# Antibody Fv variants against the head-to-tail connector protein

The target was the head-to-tail connector protein: MPEGIIAEVDEGFATIDFVDRSLRGPGLAKLIEIGGGESIDTLTRSGPRRQYRVPEGNAREAGLLDDPADAAPAPEPVVLPEGEPNEDWKFDQLKAYAADHDVDTDGMRSKAEVLAAIQGAGDPS

The starting Fv was: VH: QITLKESGPTLVKPTQTLTLTCTVSGFSLTDYFINWIRQPPGKALEWLGVIYFSGNTRYNAAFMSRLTITKDNSKNQVVLTMNNMDPVDTATYYCARASGPGNYLSFAYWGQGTLVTVSS VL: DIQMTQSPSSLSASVGDRVTITCKASQDIRDWLAWYQQKPGKAPKLLIYDADERATGVPDRFSGSGYGTDFTFTISSLQPEDIATYFCQQSKYFPLTFGQGTKLEIK

Predicted structure:
Amino acid sequence: MPEGIIAEVDEGFATIDFVDRSLRGPGLAKLIEIGGGESIDTLTRSGPRRQYRVPEGNAREAGLLDDPADAAPAPEPVVLPEGEPNEDWKFDQLKAYAADHDVDTDGMRSKAEVLAAIQGAGDPS
Amino acid sequence: QITLKESGPTLVKPTQTLTLTCTVSGFSLTDYFINWIRQPPGKALEWLGVIYFSGNTRYNAAFMSRLTITKDNSKNQVVLTMNNMDPVDTATYYCARASGPGNYLSFAYWGQGTLVTVSS
Amino acid sequence: DIQMTQSPSSLSASVGDRVTITCKASQDIRDWLAWYQQKPGKAPKLLIYDADERATGVPDRFSGSGYGTDFTFTISSLQPEDIATYFCQQSKYFPLTFGQGTKLEIK
């Protein structure tokens, strides 16, 4: 999966989160060419960014998923480490924590950026 | 910097074939969709079709039997061909590029348009 | 085909007024809606995309809202240069379809 894009595959569909907003336009353009707008479900905006649900094959053809040969071990639910977010957490763990705590990390491309955003919003949790 | 310009005949007789050329500048046709849209005088815009990055096309079913869109990436040209023109096809014809920062079917860049009159 | 119905078809308002135009889609298009301004003899100008996102360089008096089938376009304080016809457009389903337009005039 390309850097700046989070994709979660479930039951033959991919849910795409364009964490780097500069990738959203090109990504949607590829998906539109493949299946048209009717193949792209826009999920309710309850999180920090619009998310898009498409058939898994469409997302793969658009290059929004990892090549199976290059993929990390089977995708698993993000399991958050115990304690407070810190620099030892993985990028997607920090993103998951931020989403759970309504912290906007859209367009952030590094752990340092995400961690700083989380720490800036941490008091009211 | 980014421009689109429609060129071609402005008067066409009924039953003739219309050919319009959209010449683009400031971007590559390998990176953006080009759409053709027309506007009859005093009426709503009508989407005719789109040509994708790959050269694949999708057409409005109402025009599909007589509409062809092609492109030449190296010449920066997209060509609309519409057969069997009728006076009801009198309209201003636009080519448009999809938005860069939004979805690719919202049109931030338009040509100036060319009025095509279909009359005996 | 998705029908886009605008209301009203025309309106007159004074400089400084808040102007509201609505657009209704015949079926759910999520937020795949754009608003355009068109002046006589000119090509349309994109103002709003994704229902509520302003295009680059568009003044903040222009705004949009809505999701699903019912959409609203607002000019918070009408200016003399805003005389134009305004159109909505859906992009969720092919063929792409446009509203019939709302002609806005200054009193």
């Amino acid at each position: 999966m390309p850097e700046g894009i989070i994709a979660e595959v479930d039951e033959g569909f991919a849910t795409i989160d364009f964490v780097d907003r500069s990738l959203r336009g090109p990504g949607l353009a590829k998906l539109i060419e493949i299946g048209g707008g009717e193949s792209i479900d826009t999920l309710t905006r309850s999180g920090p960014r619009r998310q898009y649900r498409v058939p898994e094959g469409n997302a793969r053809e658009a290059g929004l998923l990892d090549d199976p040969a290059d993929a990390a071990p089977a995708p698993e639910p993000v399991v958050l480490p115990e304690g407070e977010p810190n620099e030892d957490w993985k990028f997607d763990q920090l993103k998951a924590y931020a989403a759970d705590h309504d912290v906007d990390t859209d367009g952030m491309r590094s752990k340092a950026e995400v961690l700083a955003a989380i720490q800036g919003a941490g008091d009211p949790s | 910097q980014i421009t689109l310009k429609e060129s071609g005949p402005t008067l066409v007789k009924p039953t003739q074939t219309l050919t319009l050329t959209c010449t683009v500048s400031g971007f590559s046709l390998t990176d953006y969709f080009i759409n053709w849209i027309r506007q009859p005088p005093g009426k709503a815009l009508e989407w005719l079709g789109v040509i994708y990055f790959s050269g694949n096309t999708r057409y409005n079913a109402a025009f599909m039997s007589r509409l062809t869109i092609t492109k030449d990436n190296s010449k920066n040209q997209v060509v609309l061909t519409m057969n069997n023109m009728d006076p009801v096809d009198t309209a201003t014809y636009y080519c448009a590029r999809a938005s860069g920062p939004g979805n690719y079917l919202s049109f931030a860049y338009w040509g100036q348009g060319t009025l095509v009159t279909v009359s005996s | 085909d998705i029908q886009m119905t605008q209301s009203p078809s025309s309106l007159s308002a004074s400089v400084g007024d808040r102007v509201t135009i609505t657009c209704k889609a015949s079926q759910d298009i999520r937020d795949w809606l754009a608003w355009y301004q068109q002046k006589p003899g000119k090509a349309p100008k994109l103002l709003i995309y994704d229902a509520d996102e302003r295009a680059t360089g568009v003044p903040d008096r222009f705004s949009g809202s809505g999701y699903g089938t019912d959409f609203t376009f607002t000019i918070s304080s009408l200016q003399p240069e805003d005389i134009a016809t305004y159109f909505c457009q859906q992009s969720k389903y092919f063929p792409l379809t446009f509203g019939q337009g709302t002609k806005l005039e200054i009193k």

All structures and outcomes here were predicted rather than measured, and real binding may differ.

## Light-chain CDR3 and the heavy-chain loops

Binding was examined for light-chain p.Lys92Trp (numbered sequentially along each chain), and the prediction was a loss relative to the starting design. Lys92 had hydrogen-bonded to the backbone of target Gly37, Glu38 and Ile40. The variant could not be placed reliably on the target, so a poor fit for the bulky indole was only an inference. The start remained the working design.

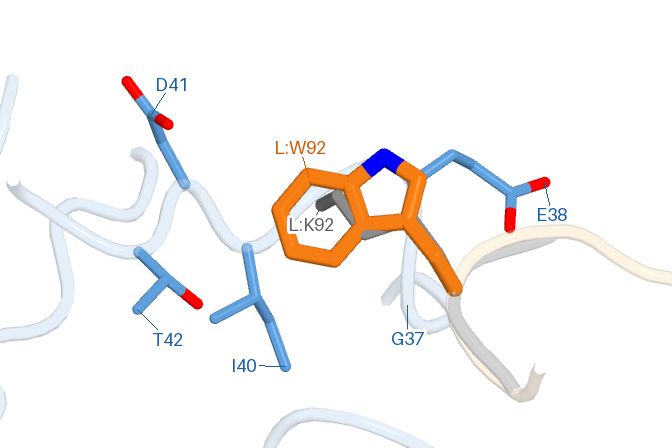
Light-chain p.Lys92Trp is overlaid on the earlier pose, with the old side chain gray, the new one orange, and target Gly37, Glu38, Ile40, Asp41 and Thr42 blue. In every panel, a dashed line is a polar contact in that particular model; the text counts only contacts that most of the models share.

Checked in silico, heavy-chain p.Tyr104Phe looked like a wash and was not kept. Tyrosine had rested against target Gly25 and Ala29, whereas phenylalanine retained only Gly25. Neither the hydroxyl nor the Ala29 contact appeared essential.

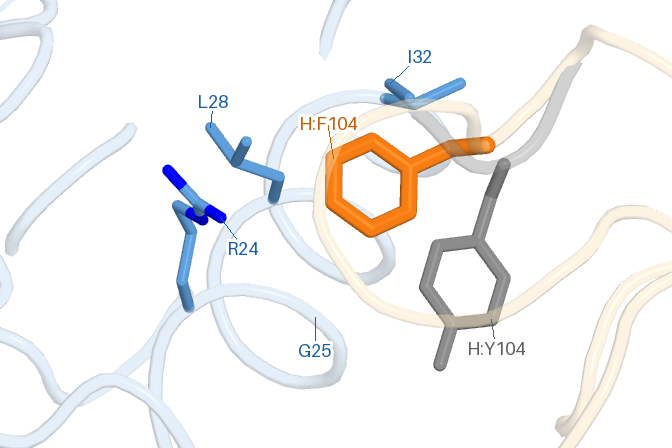
Heavy-chain p.Tyr104Phe is shown with target Arg24, Gly25, Leu28 and Ile32.

Heavy-chain p.Phe33Trp was predicted to be binding-neutral, so phenylalanine stayed. Both rings covered target Ala29 and Ile32, suggesting that this nonpolar helical patch tolerated a larger aromatic but had nothing more to offer it.

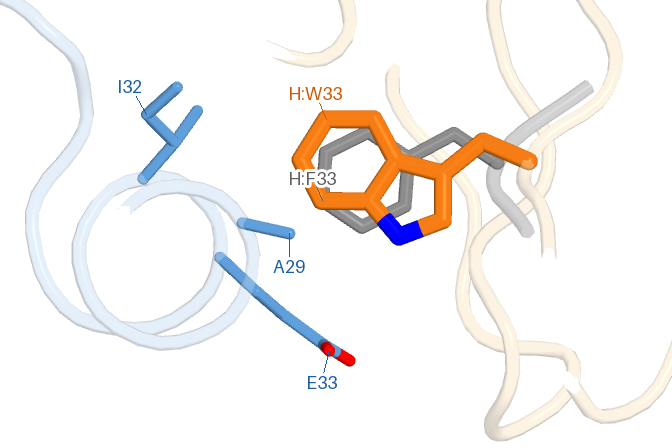
Heavy-chain p.Phe33Trp is shown with target Ala29, Ile32 and Glu33.

Following heavy-chain p.Tyr52Leu, modelled affinity increased, and the variant became the working design. Leucine lay against target Glu33 as tyrosine had. Neighbouring heavy-chain Phe53 gained packing with target Lys30 and Glu33, plus a backbone hydrogen bond to Glu33. The smaller side chain may have let CDR2 settle more closely against the helix.

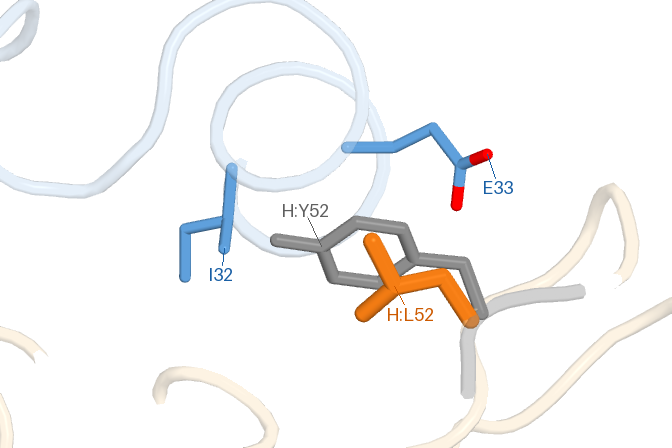
Heavy-chain p.Tyr52Leu is shown with target Ile32 and Glu33.

For heavy-chain p.Ser54Arg, the computed result was a gain in binding over the working design, and the edit was carried forward. Arginine kept the backbone hydrogen bond to target Glu33 but lost the one from serine's hydroxyl, so the contacts did not explain the gain. Longer-range attraction to the acidic glutamate was one possibility.

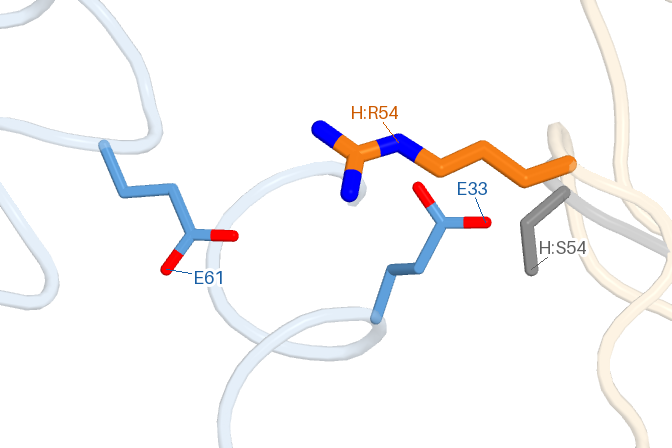
Heavy-chain p.Ser54Arg is shown with target Glu33 and Glu61.

## Light-chain CDR1 and accompanying positions

In silico, heavy-chain p.Leu52Phe/p.Arg54Ser with light-chain p.Trp32Phe/p.Lys92Arg looked like a large downgrade and was set aside. Light-chain Phe32 still met target Gly37 and Ile40, but lost tryptophan's contact with Ile32 and, lacking the indole nitrogen, its hydrogen bond to Thr42. Light-chain Arg92 preserved lysine's bonds to the target backbone. Heavy-chain Phe52 and Ser54 both contacted target Glu33, while Phe53 between them let go of it. Losses on either chain could have been responsible.

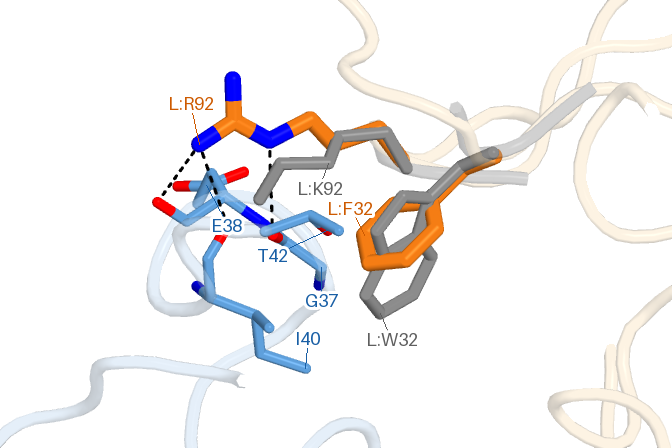
Light-chain p.Trp32Phe/p.Lys92Arg is shown with target Gly37, Glu38, Ile40 and Thr42.

After heavy-chain p.Arg54His/p.Tyr104Ser with light-chain p.Arg30Thr/p.Asp31Glu, predicted affinity was maintained, and the working design stood. Light-chain Thr30 gave up the salt bridge to target Asp41, while Glu31 kept the bridge to target Arg50 and added a hydrogen bond to Thr42. On the heavy chain, His54 added a hydrogen bond to target Glu33, and Ser104 bonded to the backbone of target Gly25. These gains and losses may have cancelled.

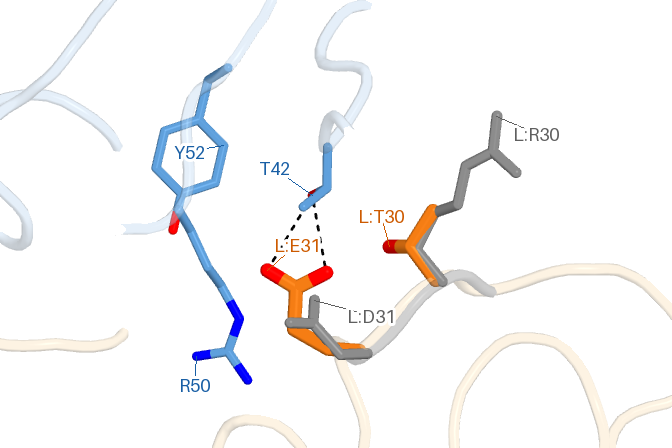
Light-chain p.Arg30Thr/p.Asp31Glu is shown with target Thr42, Arg50 and Tyr52.

Light-chain p.Arg30Asn was a predicted gain for binding and entered the working design. Arginine had formed a salt bridge with target Asp41 and leaned on Thr42. Asparagine kept the Thr42 packing and hydrogen-bonded to both Asp41 and the Thr42 backbone. A short amide, able to donate and accept hydrogen bonds, probably suited this strand better than a long, flexible cation.

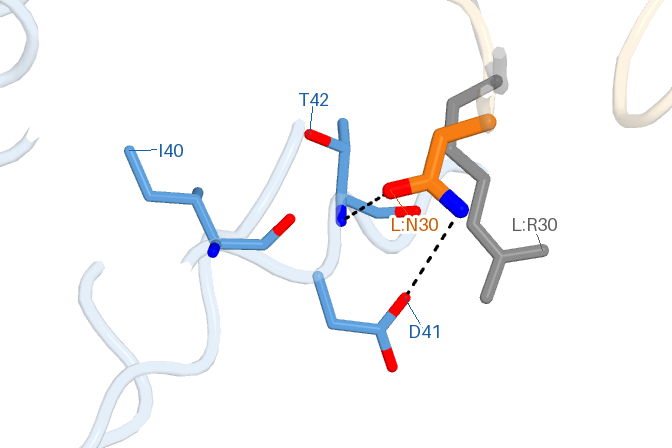
Light-chain p.Arg30Asn is shown with target Ile40, Asp41 and Thr42.

## Heavy-chain CDR3 and the surrounding loops

With heavy-chain p.Pro101Ala, computed affinity stayed level with the working design, and the edit was not adopted. Proline had made a backbone hydrogen bond to target Arg24, which alanine only grazed. Neither that bond nor the rigid ring seemed to matter much.

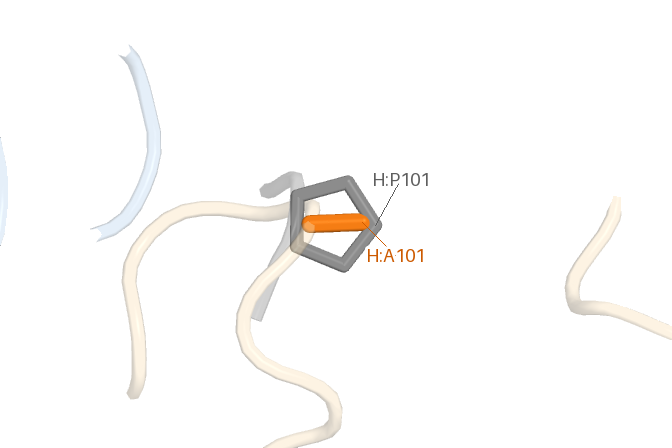
Heavy-chain p.Pro101Ala is shown with no target residue near enough to draw.

When heavy-chain p.Gly102Asn was examined, the result was a loss of predicted binding, so glycine stayed. Glycine had only brushed target Gly25 and Leu28. Asparagine hydrogen-bonded to target Arg21 and made a backbone bond to Arg24, while heavy-chain Pro101 gained a backbone bond with target Gly25. The added contacts did not account for the loss; the loop may have needed a conformation that glycine adopts more easily.

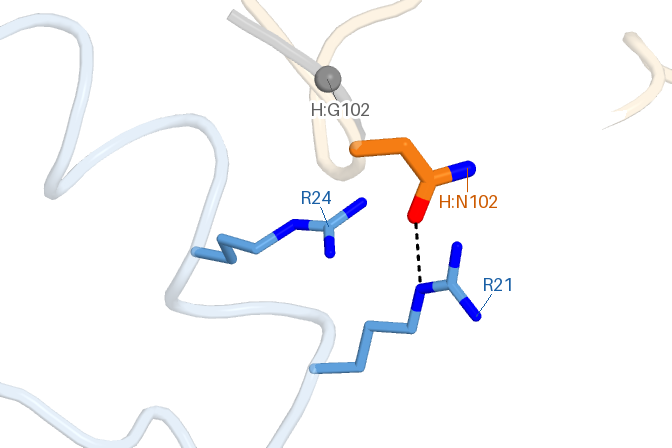
Heavy-chain p.Gly102Asn is shown with target Arg21 and Arg24.

Light-chain p.Asp50Leu, checked in silico, looked like a downgrade and was dropped. Leucine kept the backbone hydrogen bond to target Arg50 and added packing against it, and heavy-chain Pro101 gained contact with target Gly25 and Pro26. Removing a negative charge near target Arg24 and Arg50 plausibly cost more than this packing returned.

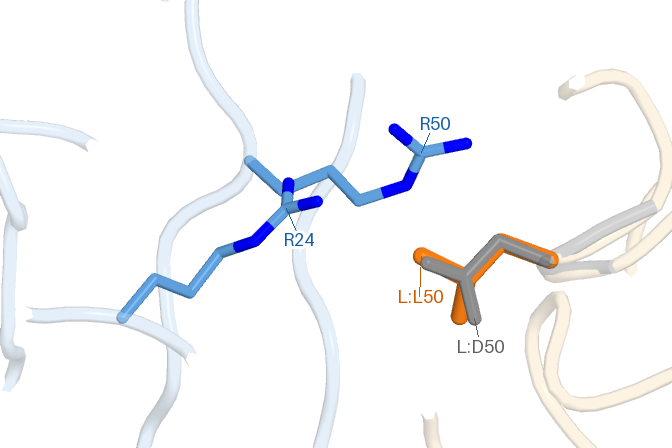
Light-chain p.Asp50Leu is shown with target Arg24 and Arg50.

Heavy-chain p.Arg54Asn/p.Asn103Val/p.Tyr104Met with light-chain p.Trp32Thr was a large predicted loss for binding and was discarded. Light-chain Trp32 had spanned target Ile32, Gly37 and Ile40 and hydrogen-bonded to Thr42; threonine scarcely reached Thr42. On the heavy chain, Asn54 preserved the contacts with target Glu33, Val103 lost already marginal contacts, and Met104 shifted from target Gly25 and Ala29 to Leu28 and Ile32. Removal of the indole was a plausible contributor, although it was never tested alone.

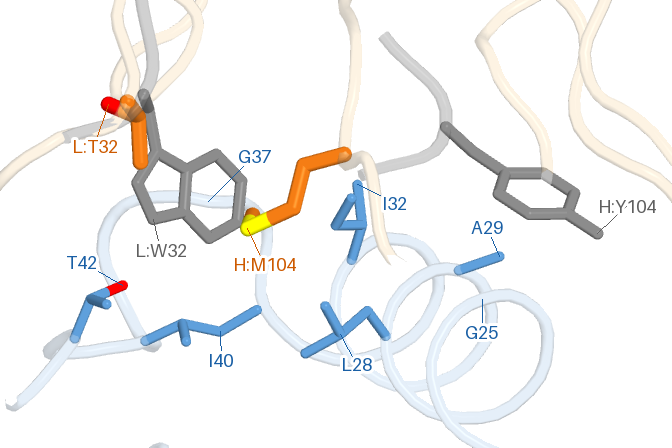
Heavy-chain p.Tyr104Met and light-chain p.Trp32Thr are shown with target Gly25, Leu28, Ala29, Ile32, Gly37, Ile40 and Thr42.

Following heavy-chain p.Leu105Glu, expected affinity decreased, and leucine was retained. Leucine had sat against target Ile32, whereas glutamate found no lasting partner. A carboxylate was probably a poor match for this hydrophobic spot.

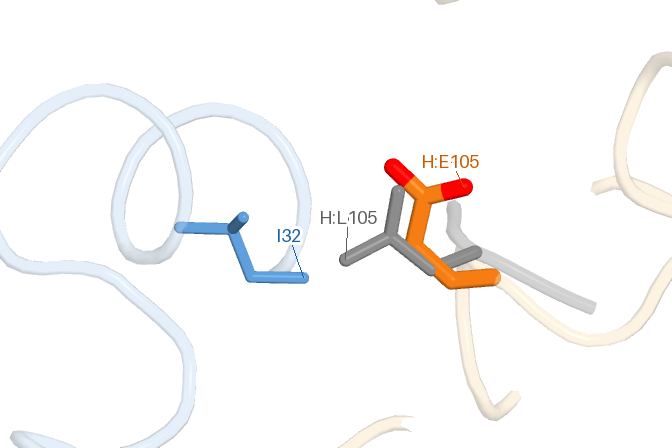
Heavy-chain p.Leu105Glu is shown with target Ile32.

Binding was examined for heavy-chain p.Phe53Gln/p.Arg54Ser/p.Gly100Glu/p.Pro101Asp, and the prediction was a gain, so all four edits joined the working design. Gln53 largely gave up phenylalanine's contacts with target Ala29, Lys30 and Glu33, while Ser54 restored a side-chain hydrogen bond to Glu33. Glu100 only skimmed target Gly25, and Asp101 kept the backbone bond to target Arg24. Light-chain Glu53 lost a salt bridge to target Arg21. These contacts did not explain the gain. The added acids may have complemented the nearby target arginines, but no single edit could be credited.

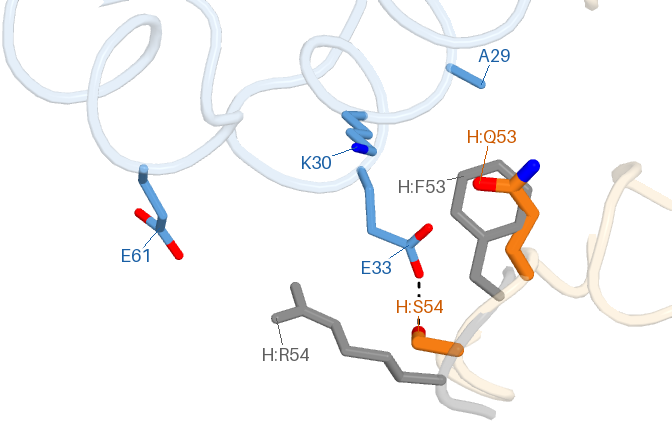
Heavy-chain p.Phe53Gln/p.Arg54Ser is shown with target Ala29, Lys30, Glu33 and Glu61.

## Heavy-chain CDR2 and the light chain around target Arg50

Checked in silico, heavy-chain p.Asn56Ser/p.Arg58Lys with light-chain p.Asp31Ser/p.Asp50Pro looked like a downgrade and was not kept. The heavy-chain positions lost only glancing contacts. Light-chain Ser31 replaced a salt bridge to target Arg50 with a hydrogen bond, while Pro50 kept aspartate's contacts with that arginine. Losing two negative charges there may have outweighed new salt bridges from light-chain Asp52 and Glu53 to target Arg45 and Arg21, respectively.

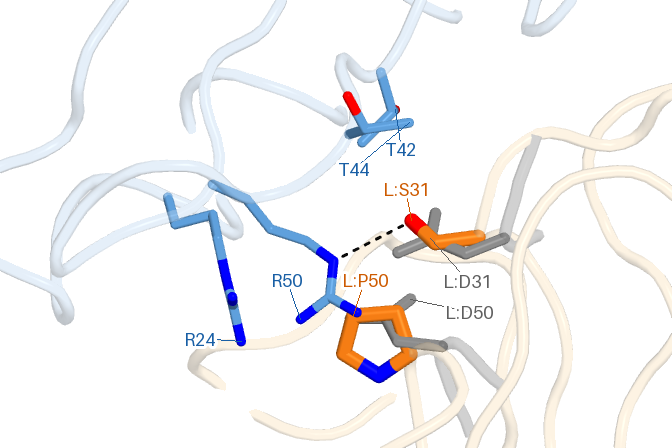
Light-chain p.Asp31Ser/p.Asp50Pro is shown with target Arg24, Thr42, Thr44 and Arg50.

Heavy-chain p.Arg58Gly with light-chain p.Asp31Gly/p.Asp50Tyr/p.Lys92Arg was a large loss for modelled binding, leaving the working design unchanged. Neither glycine held a stable contact, which cost light-chain position 31 its salt bridge to target Arg50. Light-chain Tyr50 spread across target Arg24, Leu28 and Arg50, but light-chain Arg92 and Trp32 both lost contact with target Gly37. Despite new salt bridges elsewhere, reduced charge complementarity at target Arg50 and a looser fit at Gly37 could both have contributed.

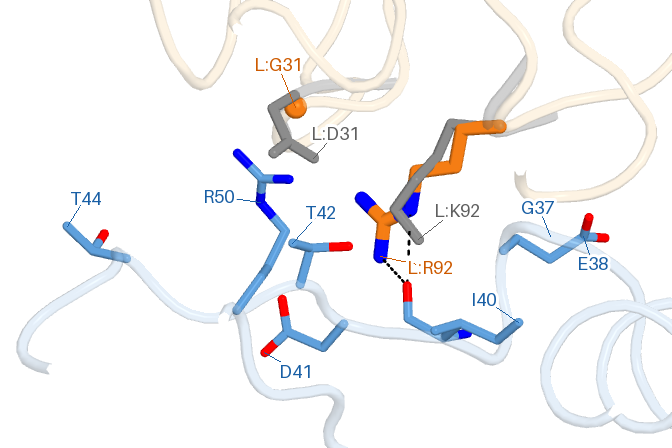
Light-chain p.Asp31Gly/p.Lys92Arg is shown with target Gly37, Glu38, Ile40, Thr42 and Arg50, among others.

## The whole interface

The best design overall carried heavy-chain p.Tyr52Leu/p.Phe53Gln/p.Gly100Glu/p.Pro101Asp and light-chain p.Arg30Asn, with heavy-chain position 54 back at serine. It was predicted to bind far better than the start, and its interface was modelled with confidence.

Its sequence was: VH: QITLKESGPTLVKPTQTLTLTCTVSGFSLTDYFINWIRQPPGKALEWLGVILQSGNTRYNAAFMSRLTITKDNSKNQVVLTMNNMDPVDTATYYCARASEDGNYLSFAYWGQGTLVTVSS VL: DIQMTQSPSSLSASVGDRVTITCKASQDINDWLAWYQQKPGKAPKLLIYDADERATGVPDRFSGSGYGTDFTFTISSLQPEDIATYFCQQSKYFPLTFGQGTKLEIK

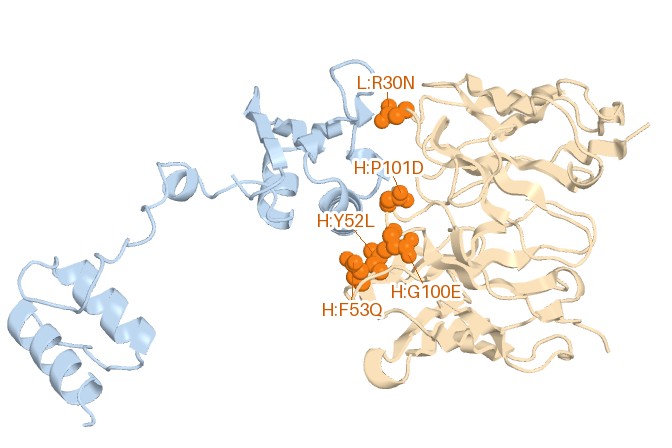
The final complex is shown with the target pale blue, the binder pale orange, and side chains differing from the start as orange spheres.

The predictions favored nonpolar cover for target Ala29 and Ile32, supplied by an aromatic at heavy-chain position 33 and leucine at 105. Beside target Glu33, they preferred leucine to tyrosine at heavy-chain position 52. Arginine beat serine at heavy-chain position 54 as a single edit, but was not tested in the final background. Heavy-chain positions 101 and 104 tolerated change, and the acids at 100 and 101 were supported only as part of a group.

On the light chain, the predictions favored a short amide at position 30 for target Asp41 and Thr42, and acidic side chains around target Arg50, with the most direct evidence for light-chain Asp50. They also supported keeping light-chain Trp32 and Lys92 against the target segment from Gly37 to Thr42. Every variant replacing either fared worse, although Trp32 was changed only in combinations.

The predictions argued against tryptophan at light-chain position 92, an uncharged residue at light-chain 50, glutamate at heavy-chain 105 and asparagine in place of heavy-chain Gly102. Extra contacts alone were a poor guide to predicted binding, since several variants added them and still fell behind.